Biochemist: What surface does this antibody Fv cover on its target, the ferredoxin subunit of bacterial 3-phenylpropionate/trans-cinnamate dioxygenase?

The target is: MPEFEVTRVTAVQEGEARGFVVGREEIVLCKVDGEIYALQGLCSHEALPLDGGEVEDGILTCEWHGARFDVRTGAVCSPPASVALRGFDTRVDDEGRVFVTIG

The starting design is: VH: QVQLVESGGGVVQPGRSLRLSCAASGFTINDHNMHWVRQTTGKGLEWVAIIFRGRDIKYYADSVKGRLTISRDNSKNTLYLQMNSLRVEDTALYYCARGMYRIGRYYGAFDIWGQGTMVTVSS VL: DIQMTQSPSTLSASVGDRVTITCRASQSIDNKLAWYQQKPGKAPNLLIYKASKLHSGVPSRFSGSGSGTEFTLTISSLQPDDFATYYCQQSQLPRTFGQGTRVEIK

Folding the sequences together gives this model.
Amino acid sequence: MPEFEVTRVTAVQEGEARGFVVGREEIVLCKVDGEIYALQGLCSHEALPLDGGEVEDGILTCEWHGARFDVRTGAVCSPPASVALRGFDTRVDDEGRVFVTIG
Amino acid sequence: QVQLVESGGGVVQPGRSLRLSCAASGFTINDHNMHWVRQTTGKGLEWVAIIFRGRDIKYYADSVKGRLTISRDNSKNTLYLQMNSLRVEDTALYYCARGMYRIGRYYGAFDIWGQGTMVTVSS
Amino acid sequence: DIQMTQSPSTLSASVGDRVTITCRASQSIDNKLAWYQQKPGKAPNLLIYKASKLHSGVPSRFSGSGSGTEFTLTISSLQPDDFATYYCQQSQLPRTFGQGTRVEIK
């Protein structure tokens, strides 16, 4: 499975959903309690962008219709979404580089 | 300074088309969610459409879906609203507006508005 | 769609008065509410975002409060520049506005 260097851990703040295009995938990176998680970058409800959404208590909220997702698992926490977000494996190296495995 | 200037409004008959333009200066439109909002004395302010920053993803109010199309031309730093099959109820002052954005967050408000361009649809 | 209802529709007040405008959402919008001021012949200007955050350059006599379905814009001491129409706006899609509150000189 290809691994891509995406950003630095310092570029992703607690409370943020930062959007990236990696290969052919839109993804968002979220930081929860210092840990980086990667999810699909488009909301499963109507494929609207998740970047810029609020992350609070490990829950990502899509700003457009208010769907909520568990950041760690991608699971739906509230409507209008009914399908979990795809998650991707992440790795942070000693230099603070964030890698995401696509595929 | 940051500015939005709309143009292209006018008087047209029902069923006809117009294209509105919104020229941006002082910022790059592709870096922001950009919107059209219209205003009448009867219905007040009505959101029309969004085009998302950096993407060709668009979303429309039900009242205009299939008839109005939002777009942008990054080389001209200009937002457009193509208006087809116009109806009397589309008569309004049309604003373009910038969605408020700070690093990593949208705040759901419009922080910059143009002064509007008037569209009148009448027979 | 989320309906936004403002009250009152019109308010007469004198310079120095404390003015309160209420906005009610048809369902919870958490704190995703903005307030705008609009003067005749001008575009709306942002006052408050995220229910209570004052936009840059807006005088501190303006404040916002509320969450869920009920929100309030307060002008602590009305100034001559504050006679205008005020709108609330919720930020889900489609975005929707209240019908407006016109603040007039008494």

Structural biologist: Mostly loops, where Leu48, Pro49, Trp64 and His65 lie among acidic residues. Every structure and binding effect we discuss is computed, not measured. H: and L: mark the antibody's heavy and light chains, numbered sequentially, and target residues have no prefix. The baseline is the best design so far.

Biochemist: What's the predicted binding outcome of H:Gly104 to Asn with L:Leu93 to Phe?

Structural biologist: No meaningful shift. In CDR-H3, asparagine adds a hydrogen bond to Glu16 and contact with Arg18. In CDR-L3, phenylalanine keeps leucine's contacts with Trp64 and His65, including backbone hydrogen bonds, and reaches Leu48. The extra contacts bring no net gain, so the baseline stays.

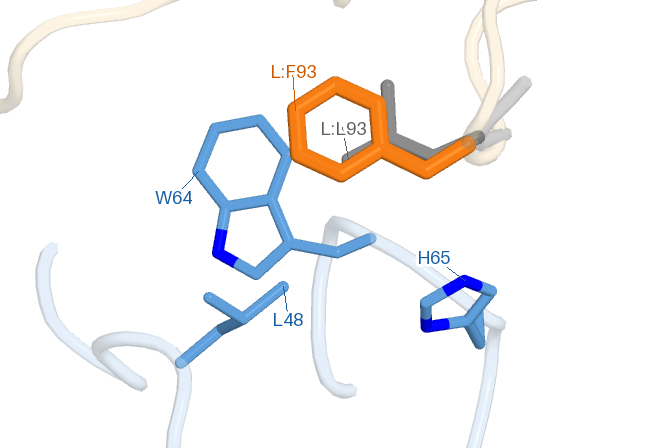
L:Leu93 to Phe beside Leu48, Trp64 and His65, with the old side chain gray, the new one orange and target residues blue. The close-ups each come from a single predicted structure, whose polar contacts are dashed; the discussion ignores those that don't recur across predictions.

Biochemist: Does the H:Ile57 to Asn variant hold the target more tightly?

Structural biologist: Seemingly not; its predicted grip loosens greatly. This CDR-H2 isoleucine rests on Pro49, and with asparagine no reliable binding arrangement emerges. A polar amide is probably a poor partner for proline's hydrocarbon ring.

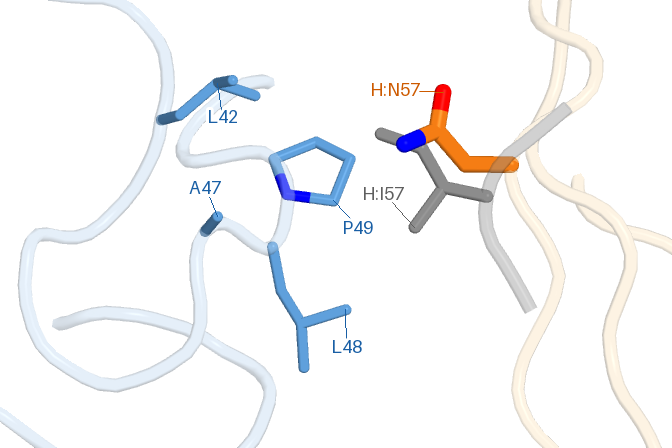
H:Ile57 to Asn near Leu42, Ala47, Leu48 and Pro49.

Biochemist: Would H:Phe52 to Tyr with H:Arg53 to Lys be expected to raise or lower binding?

Structural biologist: Lower it sharply, most likely. In CDR-H2, phenylalanine lies against Leu48, Pro49 and Trp64, while arginine forms a salt bridge with Asp51. The variant cannot be placed with confidence, and either change could be responsible.

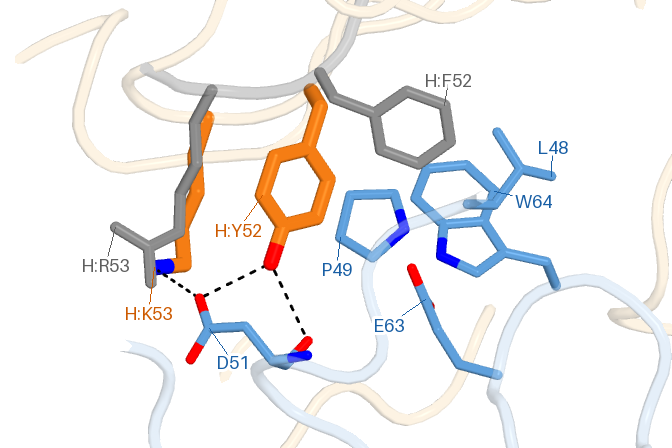
H:Phe52 to Tyr and H:Arg53 to Lys near Leu48, Pro49, Asp51, Glu63 and Trp64.

Biochemist: Would you expect H:Ile103 to Asn with L:Gln92 to Leu to help engagement?

Structural biologist: Yes, it should help, and this becomes the baseline. H:103 only grazes Glu16 either way. Leucine sits against His65 as glutamine did, and L:Lys32 loses its salt bridge to Glu54. A nonpolar side chain may suit the histidine ring better, but the changes cannot be credited separately.

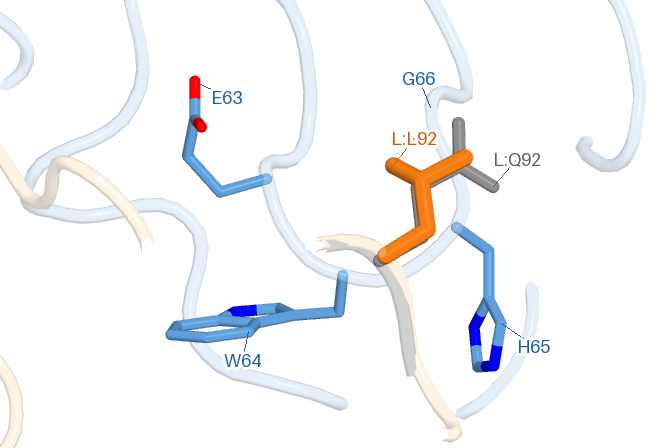
L:Gln92 to Leu near Glu63, Trp64, His65 and Gly66.

Biochemist: What's the predicted outcome of H:Phe52 to Ile?

Structural biologist: Little difference, so the baseline stands. Isoleucine keeps Pro49 and Trp64 but gives up Leu48. Other contacts rearrange, with H:Ile57 leaving Pro49 and H:Arg53 gaining a salt bridge to Glu63. An aromatic ring appears dispensable here.

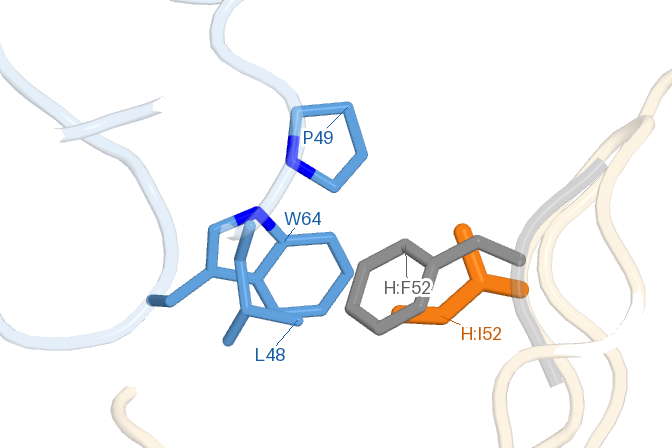
H:Phe52 to Ile beside Leu48, Pro49 and Trp64.

Biochemist: Does H:Arg53 to Asn with H:Tyr59 to Asp give a tighter hold?

Structural biologist: Seemingly not; the modelled grip loosens. Asparagine forfeits the Asp51 salt bridge. Tyrosine's packing on Leu48 and His65 and its hydrogen bond to His65 give way to a negative charge near Glu46. Both changes plausibly hurt on this acidic surface.

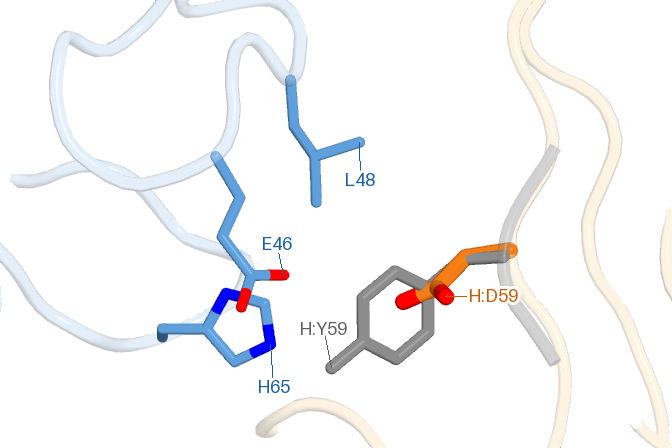
H:Tyr59 to Asp near Glu46, Leu48 and His65.

Biochemist: Should L:Ser91 to Val with L:Leu92 to Ala raise or lower binding?

Structural biologist: Lower it, the prediction says. Valine, like serine, only brushes Glu63, while alanine loses leucine's contact with His65. Alanine is probably too short, though valine may share the blame.

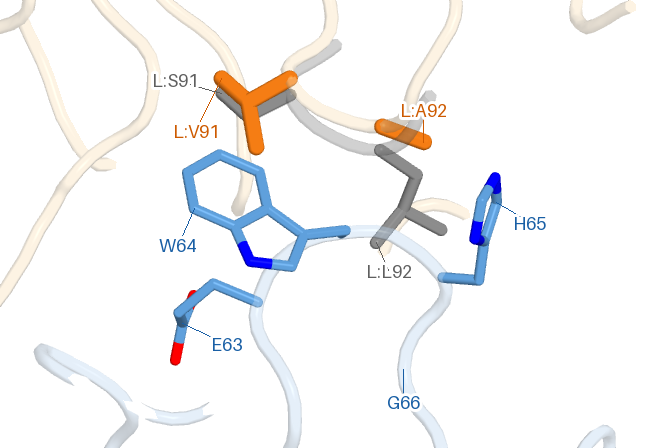
L:Leu92 to Ala and L:Ser91 to Val near Glu63, Trp64, His65 and Gly66.

Biochemist: Would you expect H:Arg105 to Ser to help?

Structural biologist: No, it should hinder engagement. In the baseline, this CDR-H3 arginine lies along Glu54 and forms a salt bridge with it. Serine hardly reaches the target. L:Lys32 and L:Lys50 pair with Glu54 instead, apparently without making up for arginine's reach and charge.

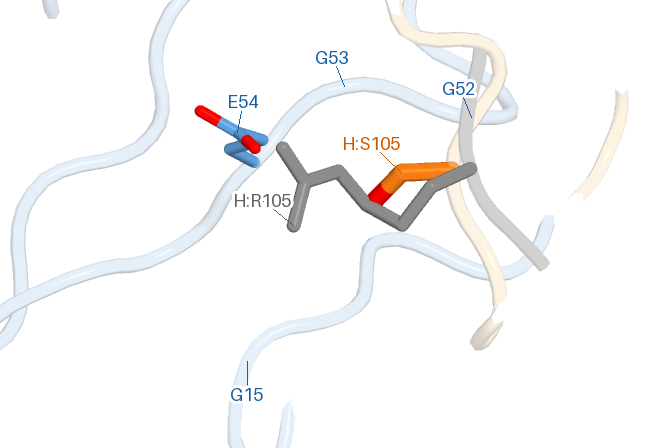
H:Arg105 to Ser near Gly15, Gly52, Gly53 and Glu54.

Biochemist: What's the computed effect of H:Gly104 to Glu?

Structural biologist: No real shift, and glycine stays. Glutamate settles against Glu16 and Arg18, where glycine made little contact, but H:Tyr106 loses its backbone hydrogen bond to Gly52. Gain and loss may cancel.

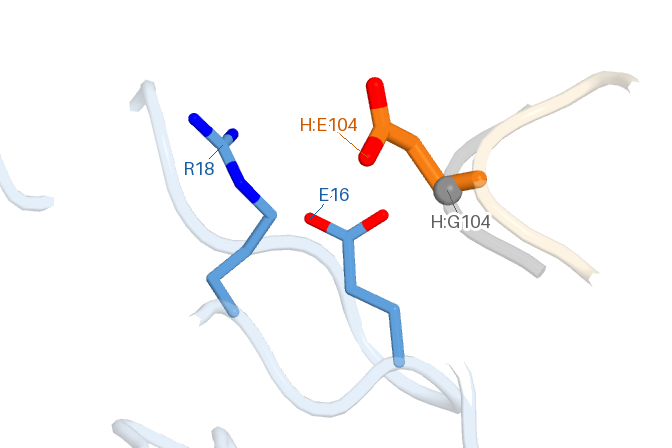
H:Gly104 to Glu beside Glu16 and Arg18.

Biochemist: Does the H:Tyr106 to Val variant hold on more tightly?

Structural biologist: Seemingly yes, by prediction, making it the baseline. Valine gives up tyrosine's contacts with Asp51, hydrogen bond included, but keeps the Gly52 backbone bond and fits against Gly52, Trp64 and now Glu63. H:Arg55 also loses its Asp51 salt bridge. The compact side chain may simply fit better.

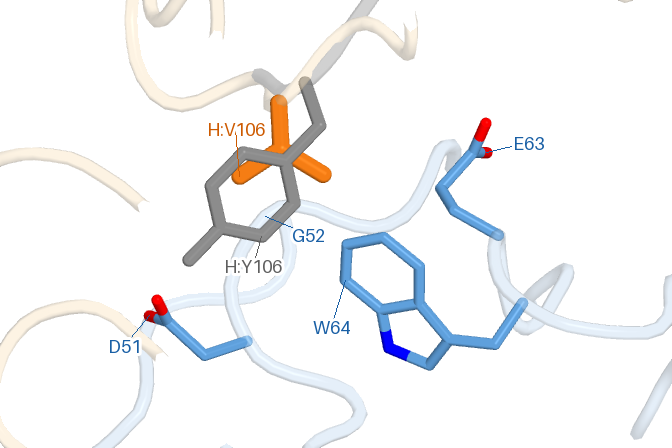
H:Tyr106 to Val among Asp51, Gly52, Glu63 and Trp64.

Biochemist: Would H:Phe52 to Tyr with L:Leu92 to Ile be expected to raise or lower binding?

Structural biologist: Lower it greatly, most likely. Tyrosine hydrogen-bonds to the Asp51 backbone but leaves Leu48. Isoleucine keeps His65 but loses the Trp64 contact that leucine has in this baseline. Both designs with H:Tyr52 fare badly, so I suspect the hydroxyl, though neither isolates it.

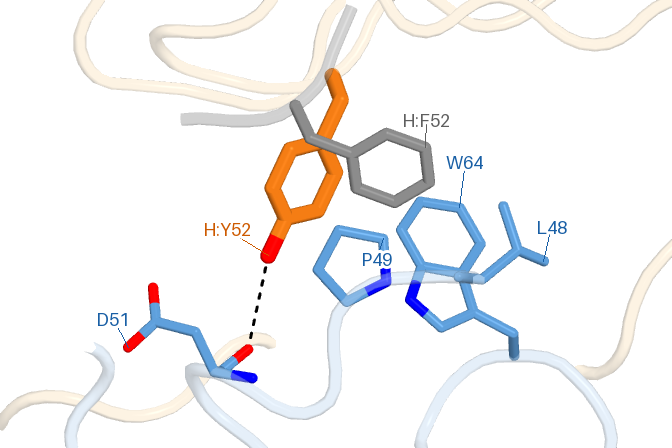
H:Phe52 to Tyr beside Leu48, Pro49, Asp51 and Trp64.

Biochemist: Would you expect H:Ile57 to Pro with H:Arg105 to Phe to help?

Structural biologist: No, it should hinder engagement severely. Proline loses Pro49 and finds no lasting contact. Phenylalanine lies against Gly15, Glu16 and Glu54 but cannot form arginine's salt bridge. Either loss could matter.

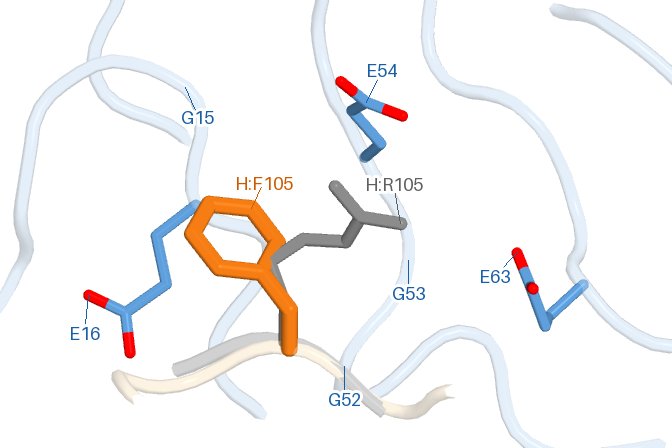
H:Arg105 to Phe near Gly15, Glu16, Gly52, Gly53, Glu54 and Glu63.

Biochemist: What's the predicted outcome of L:Lys32 to Arg?

Structural biologist: An improvement, which we carry forward. This CDR-L1 lysine pairs with Glu63, whereas arginine forms salt bridges with Glu54 as well. Its longer reach and broad guanidinium group probably let it span the carboxylates.

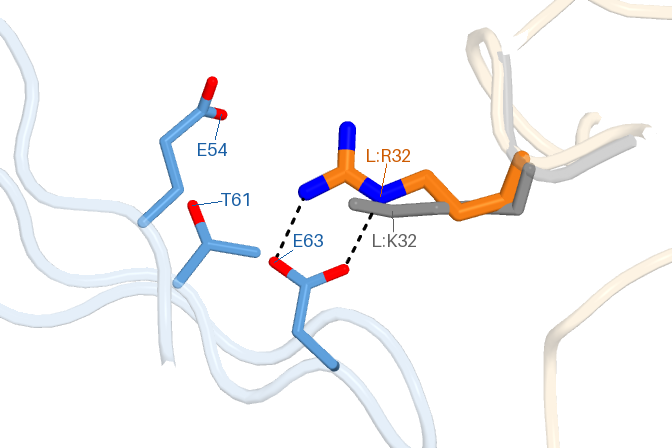
L:Lys32 to Arg near Glu54, Thr61 and Glu63.

Biochemist: Does the H:Ile57 to Val variant grip more tightly?

Structural biologist: Seemingly not; its computed hold weakens. Valine, one carbon smaller, loses Pro49 and only skims Leu48, although H:Arg55 comes to rest on Pro49. Being nonpolar is apparently not enough without isoleucine's length.

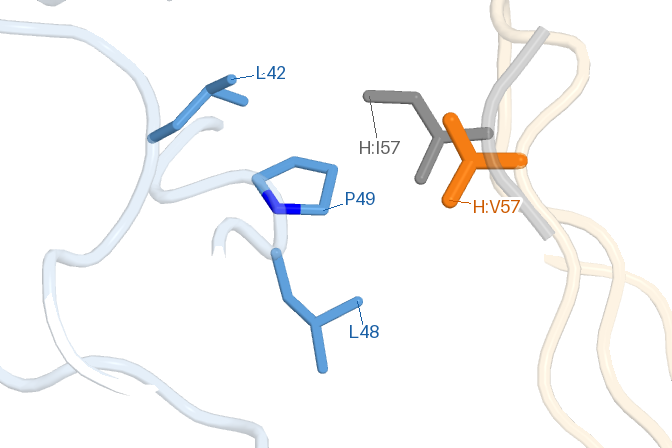
H:Ile57 to Val near Leu42, Leu48 and Pro49.

Biochemist: Should H:Asn103 to Asp raise or lower binding?

Structural biologist: Neither; predicted binding is about unchanged, so asparagine stays. Both side chains scarcely meet Glu16, perhaps leaving the added charge too far out to matter.

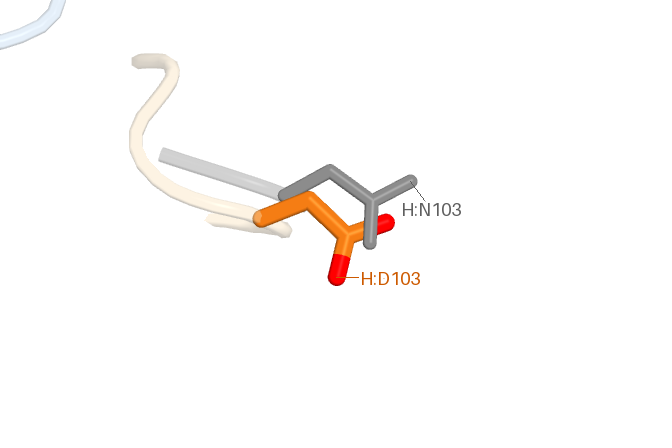
H:Asn103 to Asp, with no target residue close enough to draw.

Biochemist: Would you expect L:Ser91 to Tyr to help?

Structural biologist: No, it should hinder engagement. Tyrosine makes no more of Glu63 than serine does, while H:Ile50 loses Trp64 and L:Leu92 loses His65. The bulky ring may disturb its neighbors.

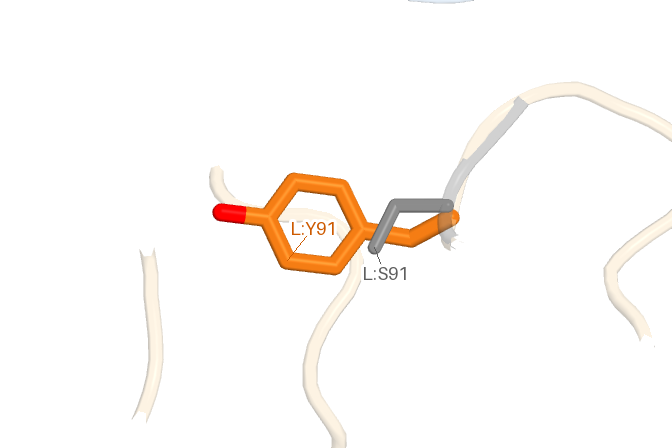
L:Ser91 to Tyr, with no target residue close enough to draw.

Biochemist: What's the predicted outcome of L:Asn31 to Asp with L:Arg95 to Phe?

Structural biologist: An improvement, and a new baseline. L:31 has no lasting target contact either way. In CDR-L3, phenylalanine rests on Trp64, which arginine hardly reached, while L:Leu92 lets go of it. Aromatic packing is the likelier cause, though the changes come together.

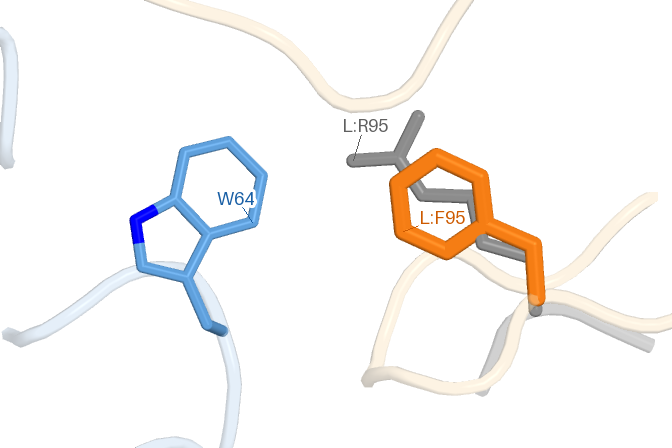
L:Arg95 to Phe beside Trp64.

Biochemist: Does H:Asp56 to Asn with H:Tyr101 to Ser tighten the hold?

Structural biologist: Seemingly not; the modelled grip stays similar, and we keep the baseline. H:56 remains off the interface, and serine drops tyrosine's faint contact with Arg18. L:Arg32 trades its Glu54 salt bridge for hydrogen bonds to the Cys62 and Glu63 backbone, and L:Lys50 also leaves Glu54, at no evident net cost.

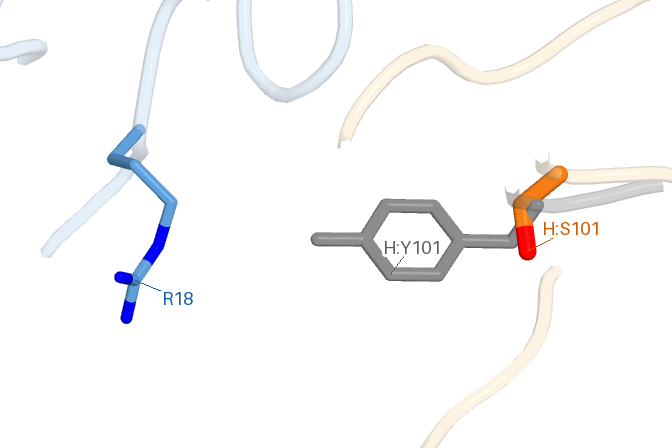
H:Tyr101 to Ser near Arg18.

Biochemist: Which design comes out best overall?

Structural biologist: The one combining H:Ile103 to Asn, H:Tyr106 to Val, L:Asn31 to Asp, L:Lys32 to Arg, L:Gln92 to Leu and L:Arg95 to Phe. It is predicted to bind far better than the start, with a confidently modelled interface.

Its sequence is: VH: QVQLVESGGGVVQPGRSLRLSCAASGFTINDHNMHWVRQTTGKGLEWVAIIFRGRDIKYYADSVKGRLTISRDNSKNTLYLQMNSLRVEDTALYYCARGMYRNGRVYGAFDIWGQGTMVTVSS VL: DIQMTQSPSTLSASVGDRVTITCRASQSIDDRLAWYQQKPGKAPNLLIYKASKLHSGVPSRFSGSGSGTEFTLTISSLQPDDFATYYCQQSLLPFTFGQGTRVEIK

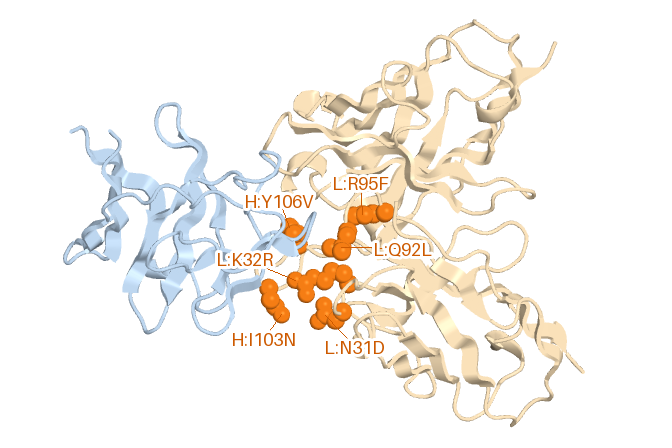
The final complex, with the target pale blue, the binder pale orange and side chains that differ from the start as orange spheres.

Biochemist: So what does this target want from a binder?

Structural biologist: The predictions favor nonpolar side chains sized to fit Leu48, Pro49, Trp64 and His65. That means phenylalanine or isoleucine at H:52, isoleucine at H:57, tyrosine at H:59, compact valine at H:106, leucine at L:92 and probably phenylalanine at L:95. The backbones of H:106 and L:93 supply hydrogen bonds.

Around that patch, they favor positive charge: H:Arg53 at Asp51, H:Arg55 at Glu26, H:Arg105 and L:Lys50 at Glu54, and L:Arg32 spanning Glu54 and Glu63. Extra contact from H:104 offers little.

They argue against shortening H:Ile57 or making it polar, replacing H:Arg105 with a neutral residue, and adding bulk at L:91. Less certainly, since these come only from paired changes, they disfavor tyrosine at H:52, alanine at L:92 and a negative charge facing Glu46.